# Designing a minibinder against an Hsp90 ATPase activator homologue

The target is the Activator of Hsp90 ATPase homologue 1/2-like C-terminal domain-containing protein from a Chloroflexota bacterium.

Target sequence: MSNPKLEYQAYVRTTPGKLWDAITSPEQTRQYFYGLAVTSDWKPGASIKHLFPDGKSQVEGKVLEVEPGRKIVHTFATTGSTDGASRVTWEIQPMGAVTLLTLTHDDFDGETDTYRSVARGWNPVVSGLKTLLETGKPLEIPAPETAATG

Starting binder sequence: GKIKMRNISGFSPEKIKEKKGKYLLVIIFVLPLGKKAKVRVLIVDEDYEVLFENEEIVSKKEAKKFVREIKKDIKKELKKYGYDKKIQFPVF

Predicted structure:
């Protein structure tokens, strides 16, 4: 099986600058990214960390590329996992009254546990980001009737 | 193994009671680690103040059942403090 690749798109009623701020501001990422504060200096070579509210890290990586207001590329490695690092690309395209977000996650070493987790995990993140930007309020997802994610 | 509400750093029944009238968020994260999985649970308020935290390593094949039991246990425990309708479980 070839190495998998994931792609998600959302048209968001926002500006490129506001979308950029929502991706790069820890105070905003907490509201749509599973409570995680995503923090980085946002320069090539800088670390990027996804922190639980108590400061422990869930995912870390390095920033590979930054085009302010347009594109971020960074690596993605789940803390404690033996899976190798993968690559995430955020792309912002102005489209008049809306802005198109394209999120790509690739460079997996096959169908790893990381791949399976993020394949389901990105949809609520993208949905929450869109809701936050369009309404100013977080997306509230009710408690599921069934148990664990799987 | 069940997650015990009273056995973690920072847990306080009084802090939970003091948040009466606010939403509590129950964040459950399952991190695959080969044949095992680390299950991490936090209860935070709307301002992300940590009221409860614990984690446990279980077998990967038992992780779904373990998360299901955690959700039941947390709902039951928080209901004792008046939280039966103001609990959110964000998707992970």
């Amino acid at each position: 099986m070839s190495n998998p690749k994931l792609e998600y798109q959302a048209y968001v009623r926002t500006t490129p600058g506001k979308l950029w701020d929502a991706i790069t501001s820890p105070e905003q990422t907490r509201q749509y990214f599973y409570g995680l504060a995503v923090t980085s200096d946002w320069k090539p070579g800088a670390s990027i960390k996804h922190l639980f509210p108590d400061g422990k890290s869930q995912v870390e990586g390095k920033v590979l590329e930054v085009e302010p207001g347009r594109k971020i590329v960074h690596t993605f490695a789940t803390t404690g996992s033996t899976d190798g690092a993968s690559r995430v690309t955020w792309e912002i395209q102005p489209m008049g009254a809306v802005t198109l977000l394209t999120l790509t996650h690739d460079d997996f070493d096959g169908e790893t546990d990381t791949y399976r987790s993020v394949a389901r995990g990105w949809n609520p993140v993208v949905s929450g980001l869109k809701t936050l930007l369009e309404t100013g309020k977080p997306l509230e997802i009710p408690a599921p009737e069934t148990a664990a994610t799987g | 193994g069940k997650i015990k509400m009273r056995n973690i750093s920072g847990f306080s029944p009084e802090k939970i009671k003091e948040k009466k009238g606010k939403y509590l968020l129950v964040i459950i994260f399952v991190l695959p680690l080969g044949k095992k999985a680390k299950v991490r649970v936090l209860i935070v308020d709307e301002d992300y103040e940590v009221l409860f935290e614990n984690e446990e390593i279980v077998s990967k094949k038992e992780a779904k059942k373990f998360v299901r039991e955690i959700k039941k246990d947390i709902k039951k425990e928080l209901k004792k403090y008046g939280y039966d309708k103001k609990i959110q479980f964000p998707v992970f």

All structures and outcomes here are computed predictions, untested by experiment.

## The binder's Val50 loop and first strand

What does V50F do in a binder loop where valine rests against target Pro53 and Asp54? Predicted affinity falls, so the starting binder remains the parent sequence. No reliable binding arrangement emerges; the ring may be too bulky for this spot.

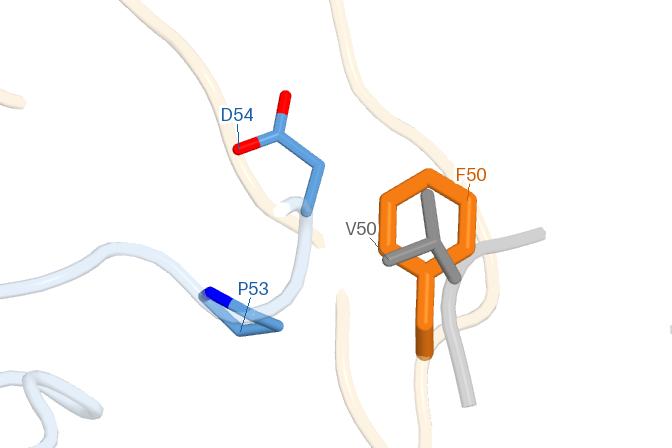
V50F beside target Pro53 and Asp54, with the old side chain gray, the new one orange and target residues blue. The close-ups each come from a single predicted structure, whose polar contacts are dashed; only those that persist from model to model count as bonds in the text.

How does V30I fare on the binder's first strand, where valine makes no lasting target contact? Predicted affinity is essentially unchanged, and the mutation is dropped. The binder shifts position, but isoleucine also finds no stable partner.

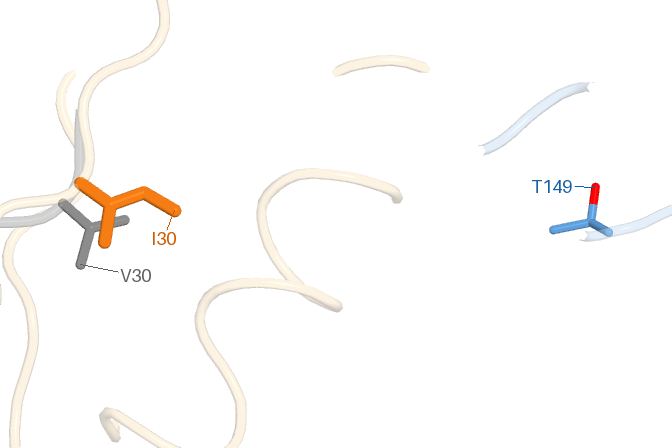
V30I with target Thr149.

What follows from pairing L31T with V67M, when binder Leu31 lies against target Thr78 and binder Val67, in the second helix, lacks a regular contact? Predicted affinity rises sharply, and both mutations enter the parent sequence.

Binder Thr31 hydrogen-bonds to target Gln58, while the methionine makes no consistent contact. Binder Leu33 gains target Ser81, binder Leu42 gains target Asp54, and the binder's Gly34 backbone hydrogen-bonds to target Asp113, although binder Tyr48 loses target Gly35. A small polar residue plausibly suits this polar patch, but neither mutation is tested alone.

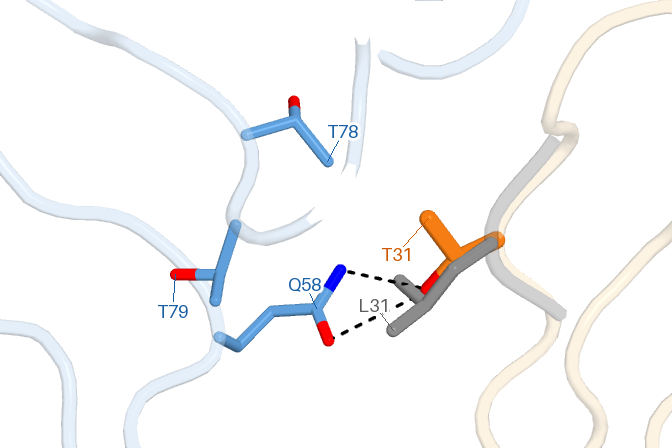
L31T with target Gln58, Thr78 and Thr79.

## Around the target's charged residues

Binder Tyr48 hydrogen-bonds to the backbone of target Arg30 and leans on that residue and Pro53, so what does Y48K do? It is expected to reduce affinity and is discarded. Lysine only touches Arg30, the binder shifts, and its Val91 loses target Pro124 and Ile141. Losing the ring and its hydrogen bond probably loosens this loop's hold.

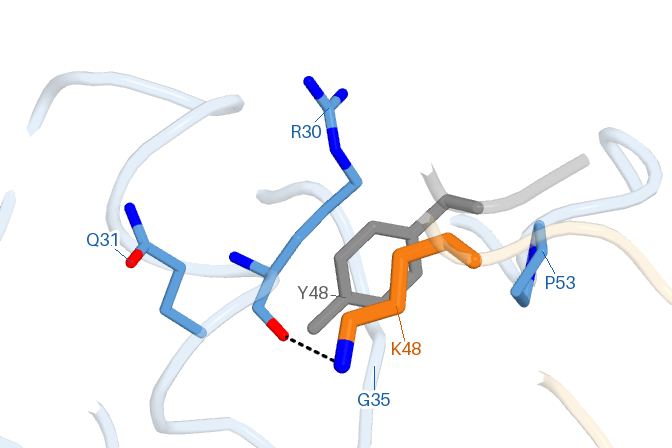
Y48K with target Arg30, Gln31, Gly35 and Pro53.

Binder Lys60 forms a salt bridge with target Asp113, binder Asp73 has no persistent partner, and binder Gln88 touches target Glu140. What happens with K60R, D73E and Q88R together? Predicted affinity rises, and all three are carried forward.

Binder Arg60 keeps the bridge, despite the nearby positive charge of target Arg116; binder Arg88 still meets Glu140, and the new glutamate stays unengaged. Binder Leu42 picks up target Pro53 as binder Leu33 leaves target Gly80. Arginine may suit these acidic partners, though the individual contributions are unresolved.

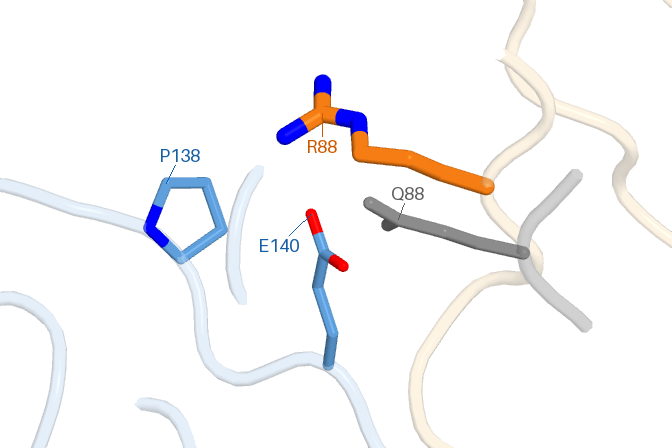
Q88R with target Pro138 and Glu140.

What about R40Q, where binder Arg40 forms a salt bridge with target Asp54 and lies along target Phe52 and Lys56? Predicted affinity falls steeply, so arginine stays. Glutamine retains only Phe52, and binder Leu33 loses target Ser81. Arginine's charge pairing and reach apparently outweigh any repulsion from Lys56.

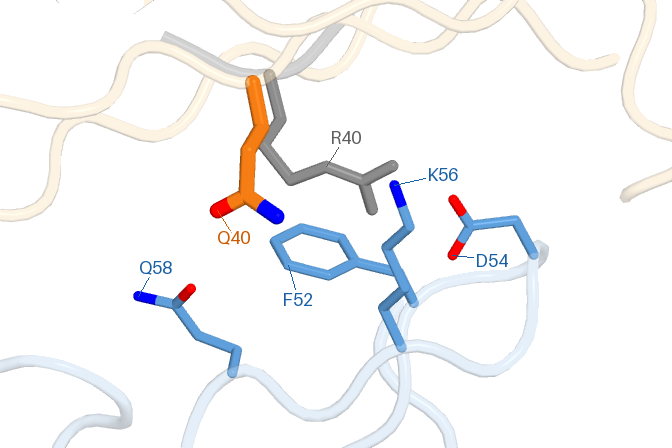
R40Q with target Phe52, Asp54, Lys56 and Gln58.

## The binder's second and fourth strands and Ser12 loop

How do R88A and V91Y affect the fourth strand, where the arginine meets target Glu140 and the valine nestles against target Pro124, Leu139 and Ile141? Predicted affinity holds about level, and neither is kept. Alanine scarcely reaches Glu140, while tyrosine contacts target Tyr32 and Tyr34 and hydrogen-bonds to the target's Gln31 backbone. The changes could cancel, or each could matter little.

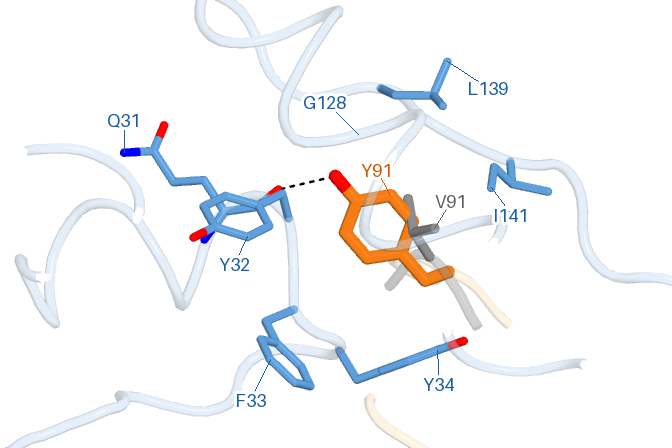
V91Y with target residues including Gln31, Tyr32, Tyr34 and Ile141.

What does S12N do at a binder loop position with no sustained target contact? It is expected to leave affinity much the same, and serine stays. Asparagine does not engage the target either, which likely explains the result.

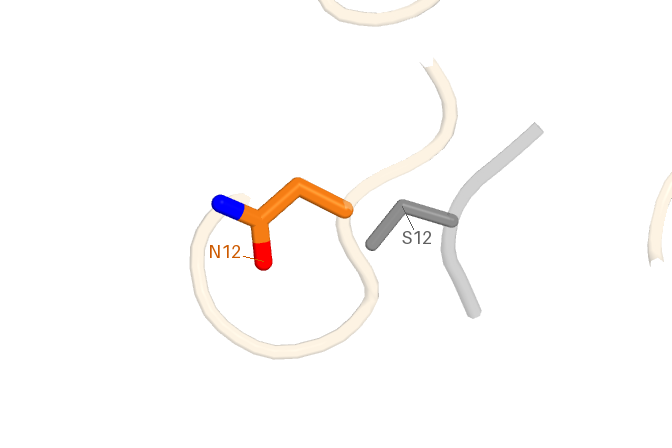
S12N, with no target residue near enough to draw.

Binder Leu42, on the second strand, sits against target Phe52, Pro53 and Asp54. What comes of L42R? The mutation is expected to reduce affinity greatly and is rejected. The binder can no longer be placed with confidence. Despite the nearby aspartate, a long charged side chain probably fits poorly against the nonpolar rings.

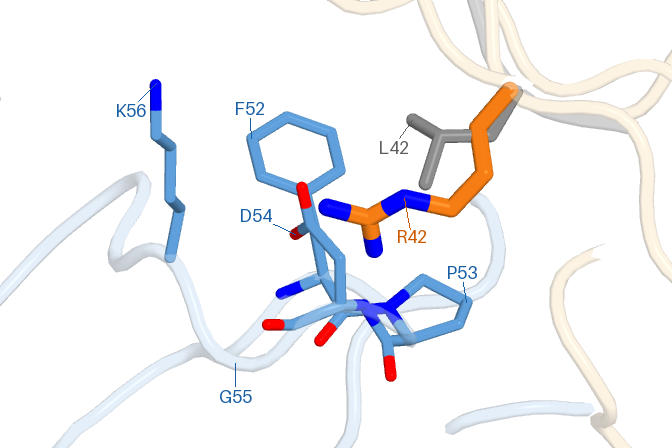
L42R overlaid on the parent sequence's pose, with target residues Phe52 through Lys56.

And if L42V changes that same leucine while R88Q replaces the binder arginine beside target Glu140? Predicted affinity falls, leaving the parent sequence intact. Valine reaches only target Pro53, and glutamine merely grazes Glu140. The binder moves, its Leu33 gaining target Gly80 and its Val91 losing target Pro124. Reduced packing by the shorter valine is a plausible cause, but this trial does not isolate it.

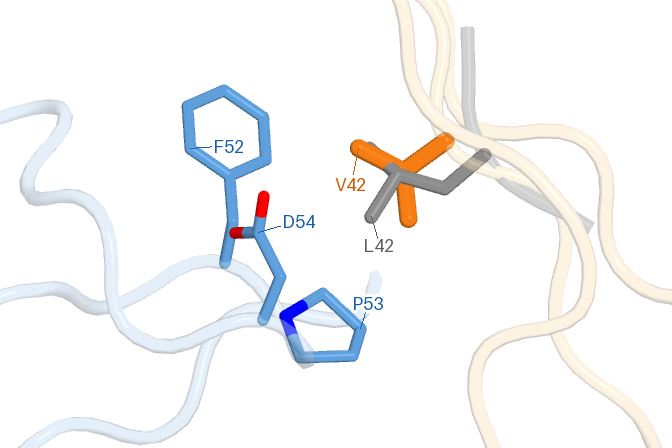
L42V with target Phe52, Pro53 and Asp54.

What does V91Y do alone, replacing the binder valine next to target Pro124, Leu139 and Ile141? Predicted affinity hardly moves, so valine remains. Tyrosine touches target Tyr34, Pro124 and Ile141 and hydrogen-bonds to the target's Tyr32 backbone. This looks like an even trade, suggesting that R88A also mattered little earlier.

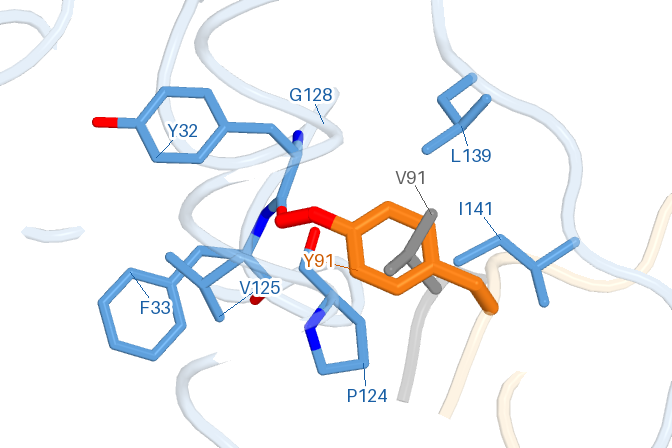
V91Y with target residues including Tyr32, Pro124, Leu139 and Ile141.

## Around the target's Tyr34 and Phe52 loops

Binder Phe29 contacts target Tyr34, Phe52 and Gln58; binder Tyr48 holds target Arg30 and Pro53; binder Phe92 meets target Tyr34. How do F29V, Y48A and F92L fare together? They are expected to reduce affinity, and none is retained. Valine loses Tyr34, leucine keeps it, and alanine forfeits the hydrogen bond to Arg30 and most of its packing. That echoes Y48K, although any of these mutations could contribute.

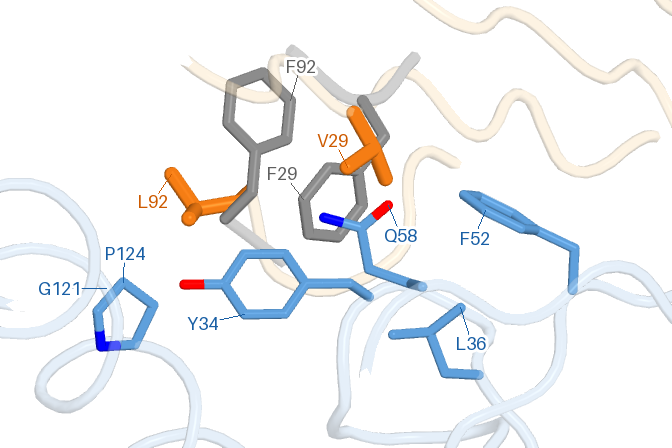
F29V and F92L with target residues including Tyr34, Phe52, Gln58 and Gly121.

What results from L33F with Y48L, when the binder's leucine touches target Ser81 and its tyrosine engages target Arg30 and Pro53? There is a large fall in predicted affinity, and both are dropped. No dependable complex is obtained, so contacts cannot explain it. The missing tyrosine hydroxyl, the added phenylalanine bulk or both may be responsible.

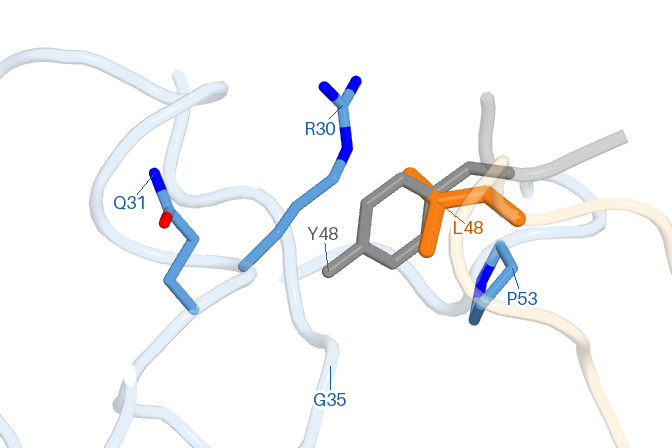
Y48L with target Arg30, Gln31, Gly35 and Pro53.

Binder Phe29 lies among target Tyr34, Phe52 and Gln58, while binder Glu55 just brushes target Lys56. What do F29P and E55D do? Predicted affinity falls markedly, and the parent sequence stands.

Proline keeps only Phe52, and aspartate remains marginal. The binder's Gly34 loses its hydrogen bond to target Asp113, its Arg40 loses target Lys56, and its Leu33 moves from target Ser81 to Gly80. Proline lacks a backbone amide hydrogen and may distort the first strand, though E55D cannot be ruled out.

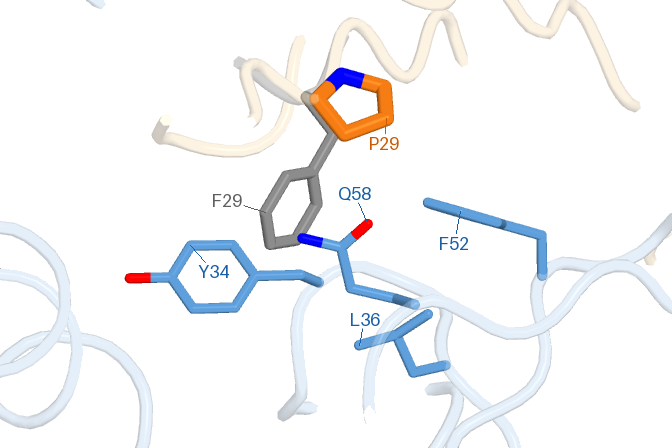
F29P with target Tyr34, Leu36, Phe52 and Gln58.

What does P90V do in the binder's fourth strand, where proline only skims target Gly35? It is expected to enhance affinity and joins the parent sequence. Valine settles against target Tyr34, and binder Phe92 gains target Ser117 and Gly121, while binder Val91 loses target Pro124. Valine favors strand geometry and may help this segment lie against the target.

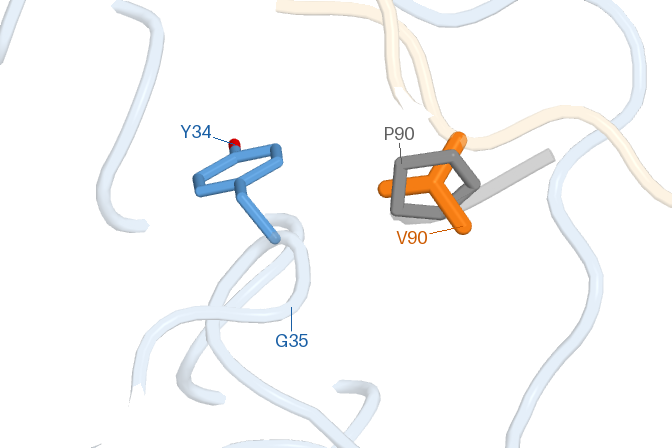
P90V with target Tyr34 and Gly35.

How does L42E play out where the binder's leucine covers target Phe52, Pro53 and Asp54? Predicted affinity falls a long way, so leucine is retained. No convincing bound position is found. Repulsion from Asp54 may contribute, but the similar result with arginine suggests that this patch disfavors either charge.

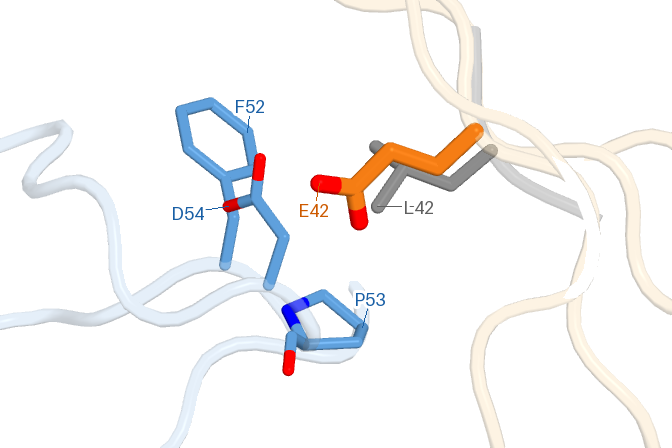
L42E with target Phe52, Pro53 and Asp54.

What happens with F11L and F29N, given that binder Phe11 has no regular target partner and binder Phe29 now contacts target Tyr34, Leu36, Phe52 and Gln58? Predicted affinity stays roughly the same, and neither is adopted.

Leucine remains unengaged, and asparagine keeps only Phe52. Binder Ile27, Leu33 and Val91 gain target Phe52, Gly80 and Ala143, respectively. Meanwhile, binder Gly34 loses its bond to target Asp113, and binder Phe92 loses target Ser117 and Gly121. These changes may balance, so the ring at binder position 29 appears dispensable in this setting.

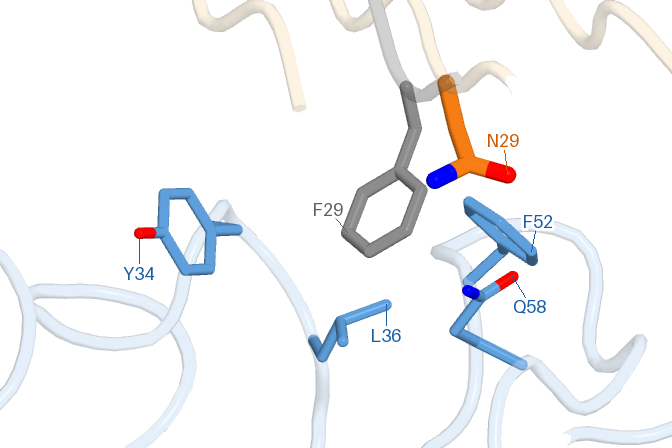
F29N with target Tyr34, Leu36, Phe52 and Gln58.

## The whole interface

The best design carries L31T, K60R, V67M, D73E, Q88R and P90V, with predicted affinity far above that of the start. In its confidently modelled interface, binder Met67 touches target Thr146, and binder Arg88 forms a salt bridge with target Glu140.

Final binder sequence: GKIKMRNISGFSPEKIKEKKGKYLLVIIFVTPLGKKAKVRVLIVDEDYEVLFENEEIVSRKEAKKFMREIKKEIKKELKKYGYDKKIRFVVF

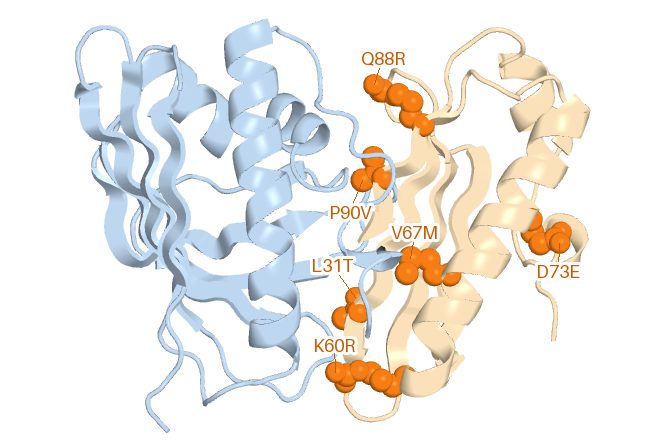
The final complex, with the target pale blue, the binder pale orange and side chains that differ from the start as orange spheres.

The predictions most clearly favor a binder with Arg40 pairing with target Asp54, a nonpolar Leu42 against target Phe52 and Pro53, and a compact Val50 alongside. They also favor binder Tyr48 reaching the target's Arg30 backbone, and a strand-friendly binder Val90 against target Tyr34. A small hydrogen-bonding residue at binder position 31, facing target Gln58, and binder arginines at 60 and 88, facing target Asp113 and Glu140, are supported only in combination with other mutations.

Binder positions 12, 30, 88 and 91 tolerate some change, as does 29 in at least one context. The predictions disfavor charge at binder position 42, losing the salt bridge at 40, a bulky ring at 50, replacing the tyrosine at 48 and, probably, proline at strand positions 29 and 90.